# Minibinder design review: an Actinomycetota PIN domain protein

The target was a PIN domain-containing protein from Actinomycetota.

Target sequence: MYVFDPSALIALFRGNEKAFDLMREADAGQLQLIFPAVAVAEANSFIQASESAWEPVLMGRIECTPLTAHVAITVGPWPGDLAVRHVVYESRAVRCDIATLEPDRYRPWSVPLLLL

Starting binder sequence: MKKLEEILEEIEKKPNIELVDEVYKVVVKKIEKGEDVERYSLLKDALIEAKDVLENSKDKDAIKFVKNSLYLIAKYIKENQ

Folding the sequences together gives this model.
């Protein structure tokens, strides 16, 4: 199980082979991926992809986790960018690695990383 | 018309406009039968965008993404027949 951060989602749309290999495992039902909603939003602020372009990515064994009121209250006092806080929250909640190309964003957090 | 299994094997080797057109035909038939019209309408539009990238783009990253998307679409259709 892996949580994708914004950089991992951007890399997926740029054809990163390591990120797509995880997608193939998820599509095959051998792996669960988690896409925090705020990470998707940050990624798409850069990609600006249509809903149609996202659909093939989202229809596998993917859990798009919302920023619920409970999660928002929990991460609200935390430092850093909201997308990073949402990603860290979901990683800790399910005890899984964060797939990322930007490991320095997580230096304050002591969370496990998979480097793409 | 090729079987979806053959299309998936060909996509893994080398995606091309002909394979996009084959998958597009299947998607349109799903819509005509009323099967999951909201999702298949999004996939139809994704295939139109994919064809445009393959015809008009030299961006290696966009081509890789389109190849990946075509694979995921074809696999989804095969598994939901």
């Amino acid at each position: 199980m892996y949580v994708f951060d914004p950089s991992a989602l951007i890399a997926l749309f740029r054809g990163n082979e390591k990120a797509f290999d995880l997608m193939r495992e998820a599509d095959a039902g051998q792996l669960q991926l988690i896409f925090p909603a705020v990470a998707v939003a940050e990624a798409n602020s850069f990609i600006q992809a249509s809903e149609s372009a996202w659909e093939p990515v989202l229809m596998g064994r993917i859990e798009c986790t919302p920023l619920t009121a409970h999660v928002a209250i929990t991460v609200g006092p935390w430092p850093g960018d909201l997308a990073v806080r949402h990603v860290v929250y979901e990683s800790r909640a399910v005890r899984c690695d964060i797939a990322t190309l930007e490991p320095d964003r997580y230096r304050p957090w002591s969370v496990p990383l998979l480097l793409l | 018309m090729k079987k979806l299994e053959e299309i998936l094997e060909e996509i893994e080797k080398k995606p091309n406009i002909e394979l996009v057109d084959e998958v597009y035909k299947v998607v349109v038939k799903k819509i005509e039968k009323g099967e999951d019209v909201e999702r298949y309408s999004l996939l139809k539009d994704a295939l139109i965008e994919a064809k445009d990238v393959l015809e008009n783009s030299k961006d290696k990253d966009a081509i890789k993404f389109v190849k990946n998307s075509l694979y995921l679409i074809a696999k989804y259709i095969k598994e939901n027949q």

All structures and outcomes here were computed predictions, with no experimental confirmation.

## L42V, E49S and K75E

Changing L to V at position 42, E to S at 49 and K to E at 75 was predicted to reduce affinity greatly. The shorter side chains at 42 and 49 lost a contact with target E51 and a hydrogen bond to target S50, respectively. At 75, a salt bridge to target D27 became a like-charge pairing. Any of these could have contributed.

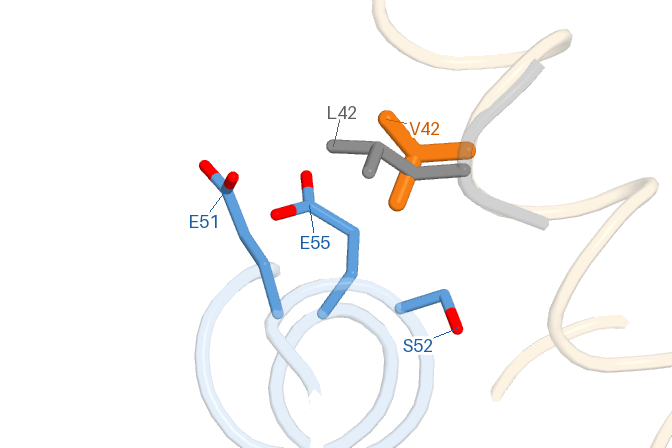
L42V beside target E51, S52 and E55, with the old side chain gray, the new one orange and target residues blue. These views use one predicted model apiece and draw its polar contacts as dashes; the text follows the consensus of the predictions, so the two can differ.

## F65A, L72A and Y76P

The mutant with F to A at position 65, L to A at 72 and Y to P at 76 fell far below the starting design in predicted binding. No reliable complex emerged. Alanine removed bulk that had covered target F13, F20, P56 and V57, and proline may have disrupted binder helix 4.

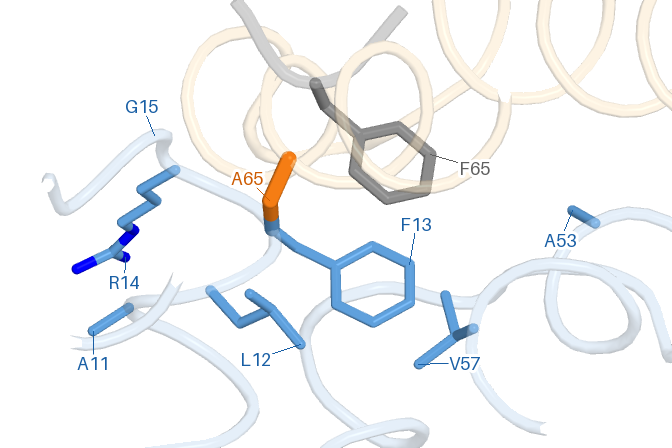
F65A among target residues including F13, A53 and V57.

## A46D

Following A to D at position 46, the target was expected to be bound far more weakly. Alanine had rested against target S52 and P56; aspartate kept only S52, and the binder shifted, losing contacts with target M59 and F20. A carboxylate probably fitted poorly beside the nonpolar proline ring.

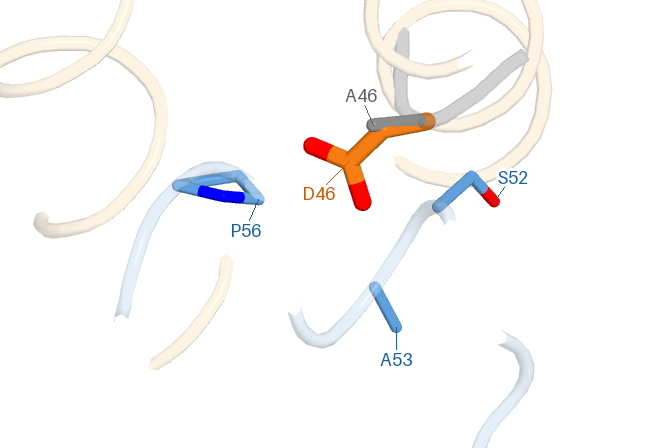
A46D beside target S52, A53 and P56.

## N16T, K58T and Y76H

Predicted affinity after N to T at position 16, K to T at 58 and Y to H at 76 improved, and this mutant became the current lead. Neither loop position, 16 or 58, steadily touched the target, and histidine lay against target M59 as tyrosine had. The contacts did not explain the gain.

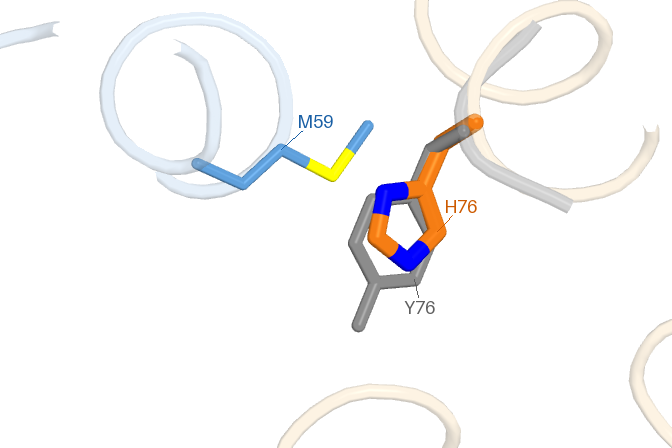
Y76H beside target M59.

## Y71H

Changing Y to H at position 71 was strongly affinity-reducing in the prediction. Histidine actually made fuller contact with target F20 and R24, but the salt bridges from binder E12 to target R24 and binder R39 to target E55 disappeared. Those indirect losses may have outweighed the closer fit.

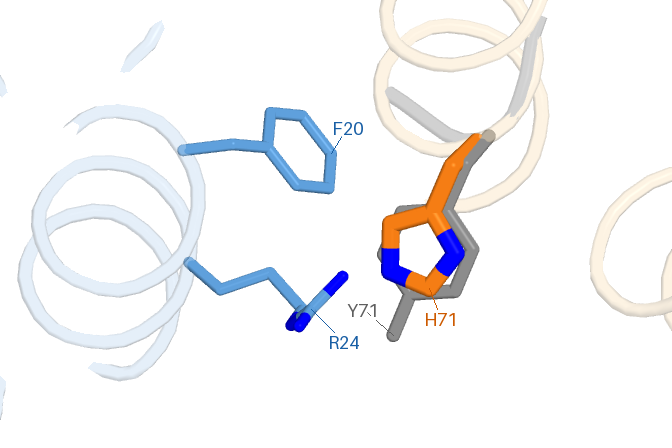
Y71H beside target F20 and R24.

## L42A, E49D and K75N

The mutant with L to A at position 42, E to D at 49 and K to N at 75 greatly underperformed the current lead in modelled binding. Binder A42 no longer reached target E51 or S52, binder D49 lost the hydrogen bond to target S50, and binder N75 offered target D27 a hydrogen bond in place of a salt bridge. All three were shorter, suggesting that reach mattered.

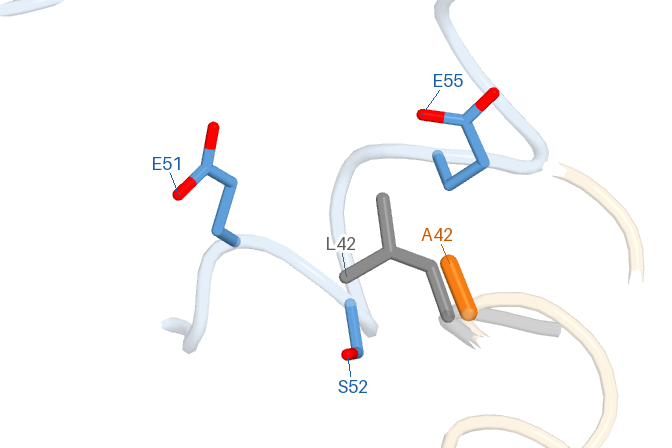
L42A beside target E51, S52 and E55.

## N68D, S69D and I73Q

Following N to D at position 68, S to D at 69 and I to Q at 73, binding was predicted to be far worse. The binder could not be placed with confidence. The original residues had faced target F20 and P56, where burying charged or more polar groups would probably be costly.

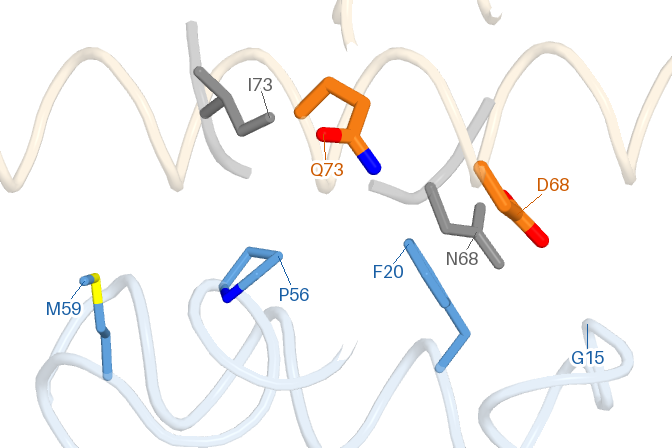
N68D and I73Q with target G15, F20, P56 and M59.

## E12D

Computed affinity after E to D at position 12 was essentially unchanged, so the current lead stayed. Aspartate preserved the salt bridge from binder helix 1 to target R24, which apparently accepted either length of acidic side chain.

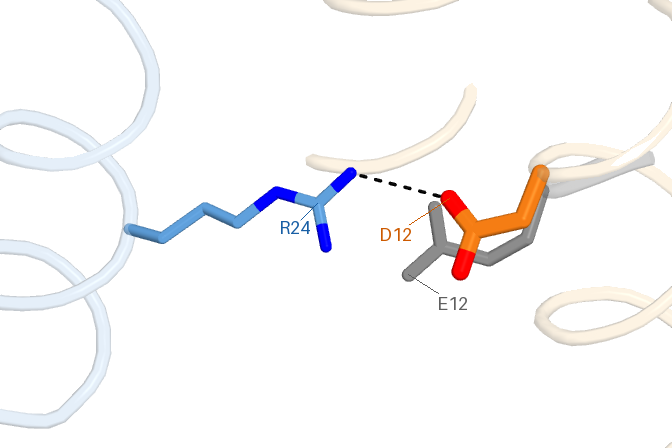
E12D beside target R24.

## E79K

Changing E to K at position 79 was predicted to enhance affinity and was carried forward. Glutamate had placed a negative charge near target D27. Lysine formed a salt bridge with that residue and a hydrogen bond to its backbone. Turning repulsion into attraction probably explained the gain, even though binder K75 gave up its own bridge to target D27.

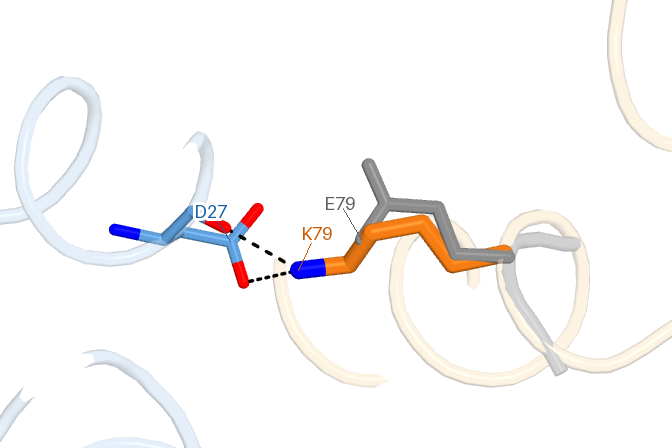
E79K beside target D27.

## A46L, E49H and D61N

The mutant with A to L at position 46, E to H at 49 and D to N at 61 trailed the current lead by a wide margin in predicted binding. Leucine spread from target S52 onto A53 and P56, histidine lost the hydrogen bond to target S50, and asparagine stayed against target R14. The lost bond, crowding at 46 or the removal of charge at 61 could each have hurt.

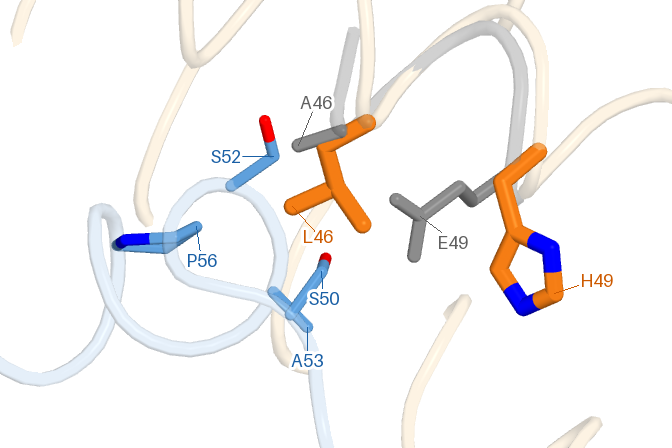
A46L and E49H with target S50, S52, A53 and P56.

## E49D, I73V and K75E

Following E to D at position 49, I to V at 73 and K to E at 75, the target was expected to be bound less well than by the current lead. Valine kept the contact with target P56. The likelier costs were aspartate, which only grazed target S50 and lost the hydrogen bond, and glutamate, which put negative charge back near target D27.

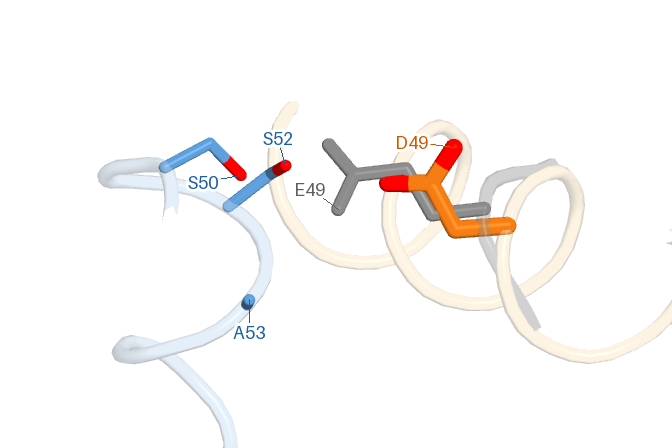
E49D beside target S50, S52 and A53.

## K3S, L4M and K75R

Modelled affinity after K to S at position 3, L to M at 4 and K to R at 75 improved, and all three mutations entered the current lead. Lysine 75 had only brushed target D27, whereas arginine lay against it and formed a salt bridge. Binder positions 3 and 4 had no steady target contact, so arginine was the plausible contributor, although it was never tested alone.

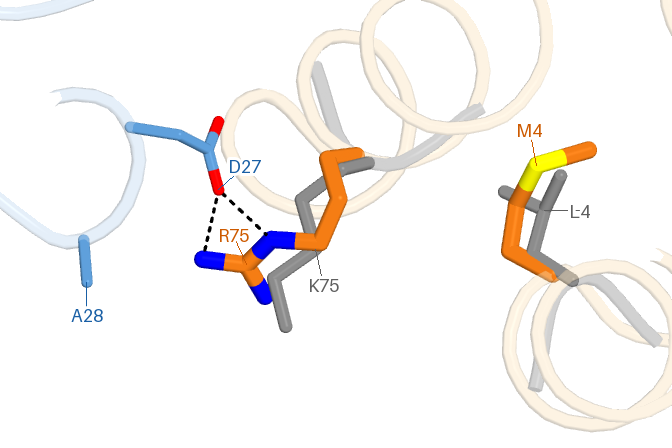
K75R and L4M with target D27 and A28.

## L42N, A46Y and D61E

Changing L to N at position 42, A to Y at 46 and D to E at 61 was predicted to reduce affinity. Asparagine hydrogen-bonded to target E55 but left E51 and S52, tyrosine added contacts with target A53 and P56, and glutamate remained on target R14. Elsewhere, binder K64 gained a salt bridge to target E17, while binder E12 lost its bridge and binder L72 left target P56. The bulky ring may have disturbed the fit.

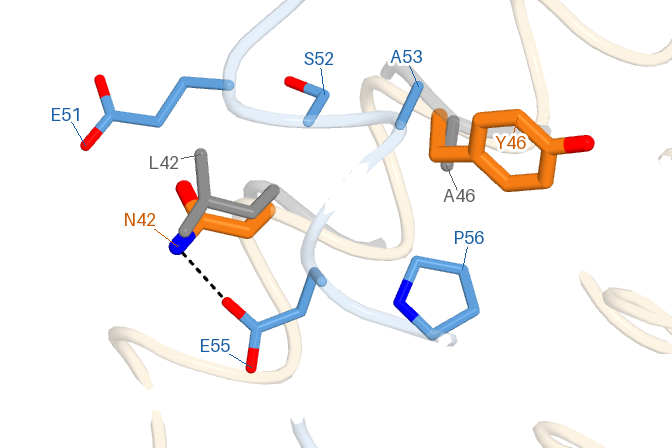
L42N and A46Y with target E51, S52, A53, E55 and P56.

## L42R, L43Y and F65L

The mutant with L to R at position 42, L to Y at 43 and F to L at 65 stood far below the current lead in computed binding. Its placement was too uncertain to assign contacts. Enlarging the side chain over target P56 and M59 while shrinking the one over target F13 and V57 may have spoiled the hydrophobic fit.

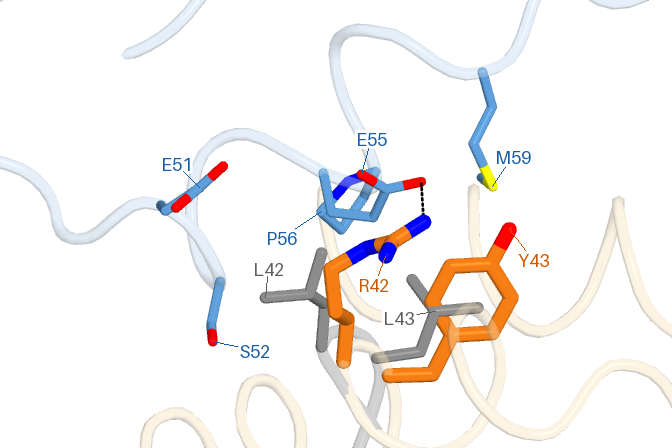
L42R and L43Y with target E51, S52, E55, P56 and M59.

## R39K, L43Y and D45E

Following R to K at position 39, L to Y at 43 and D to E at 45, much weaker binding was predicted. Lysine lost arginine's salt bridge to target E55 and its contact with target M59. Tyrosine kept leucine's partners, and position 45 still only skimmed target S52. The lysine made the visible difference, but a cost from tyrosine could not be excluded.

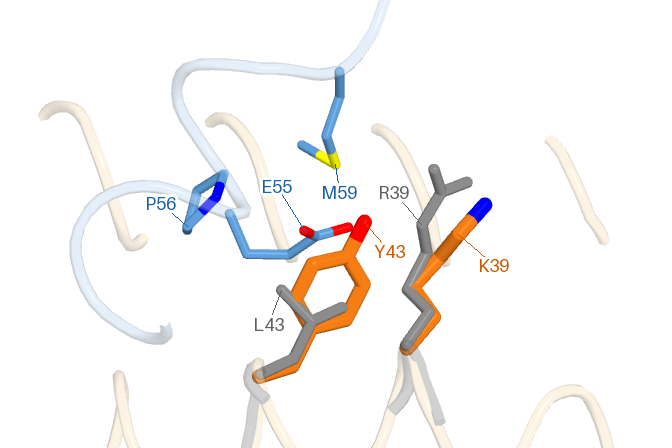
L43Y and R39K with target E55, P56 and M59.

## A46S, E49D and L72R

Predicted affinity after A to S at position 46, E to D at 49 and L to R at 72 dropped sharply. Serine touched target P56 instead of S52, and aspartate again missed the bond to target S50. Arginine bridged to target D27 and hydrogen-bonded to the target backbone at P56 and M59, but abandoned F20, while binder R75 lost its own bridge. The new polar bonds may not have repaid the loss of leucine's nonpolar contact.

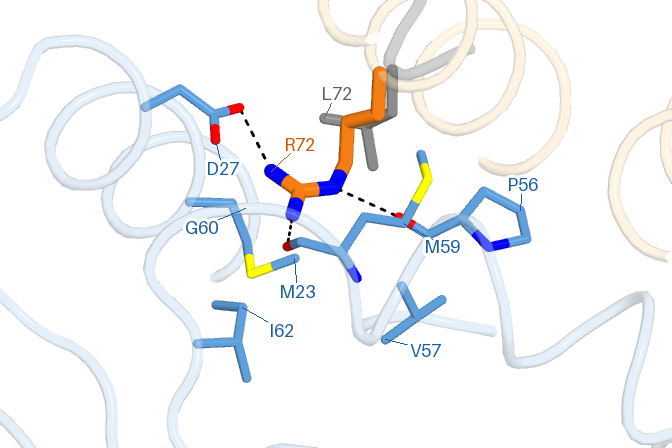
L72R among target residues including M23, D27, P56 and M59.

## L42K

Changing L to K at position 42 was roughly affinity-neutral in the prediction and was not kept. Lysine retained leucine's contacts with target E51, S52 and E55 and added salt bridges to both glutamates. The cost of stripping water from these charges, or the lost contact between binder A46 and target S52, may have cancelled the benefit.

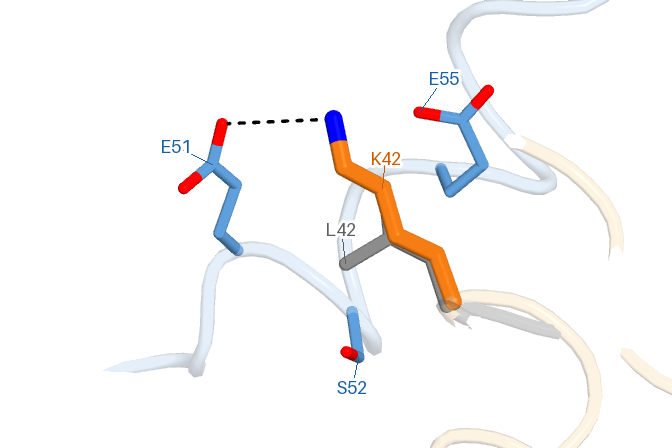
L42K beside target E51, S52 and E55.

## R39K, D61E and K64H

The mutant with R to K at position 39, D to E at 61 and K to H at 64 underperformed the current lead in predicted binding. Positions 61 and 64 kept their respective contacts with target R14 and G15. Binder K39 again failed to bridge to target E55 and scarcely reached M59, suggesting that arginine's length and shape mattered beyond its charge.

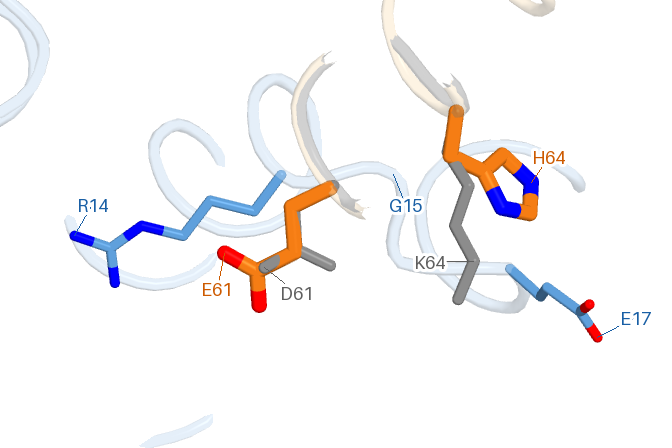
D61E and K64H with target R14, G15 and E17.

## The final design

The best design carried K to S at position 3, L to M at 4, N to T at 16, K to T at 58, K to R at 75, Y to H at 76 and E to K at 79. It was predicted to bind far better than the starting design, with a confidently modelled interface.

Final binder sequence: MKSMEEILEEIEKKPTIELVDEVYKVVVKKIEKGEDVERYSLLKDALIEAKDVLENSTDKDAIKFVKNSLYLIARHIKKNQ

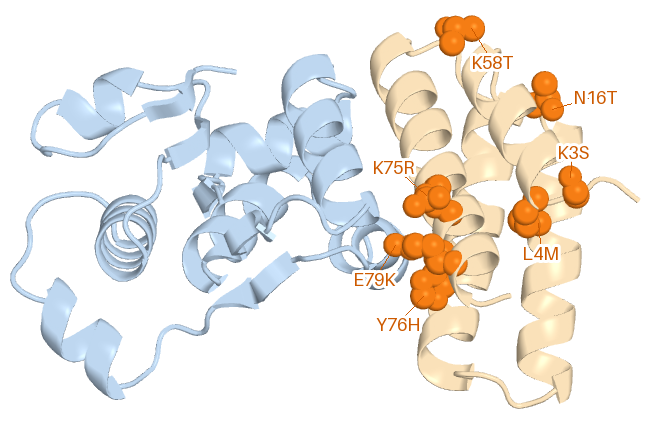
The final complex, with the target pale blue, the binder pale orange and side chains that differ from the start as orange spheres.

## What the predictions favored

The predictions favored a nonpolar center on binder helices 3 and 4, where L43, F65, L72 and I73 covered target F13, F20, M23, P56, V57 and M59. Every mutant that altered these binder residues fared worse, though always with other mutations present. Beside them, single mutations supported alanine over aspartate at binder position 46 and tyrosine over histidine at 71.

Around that center, the predictions favored complementary charge and sufficient reach. The clearest case was positive charge facing target D27, supplied by binder K79 and probably helped by R75. Combined mutations also pointed to arginine at 39 for target E55 and glutamate at 49 for target S50. Binder position 42 accepted leucine or lysine, and position 12 accepted either acid opposite target R24.

The changes to avoid were acids near target D27 or P56, added charge in the nonpolar center, proline within binder helix 4, larger residues at binder positions 43 and 46, and shorter ones at 39, 42 and 49. Extra contacts alone did not reliably improve predicted binding.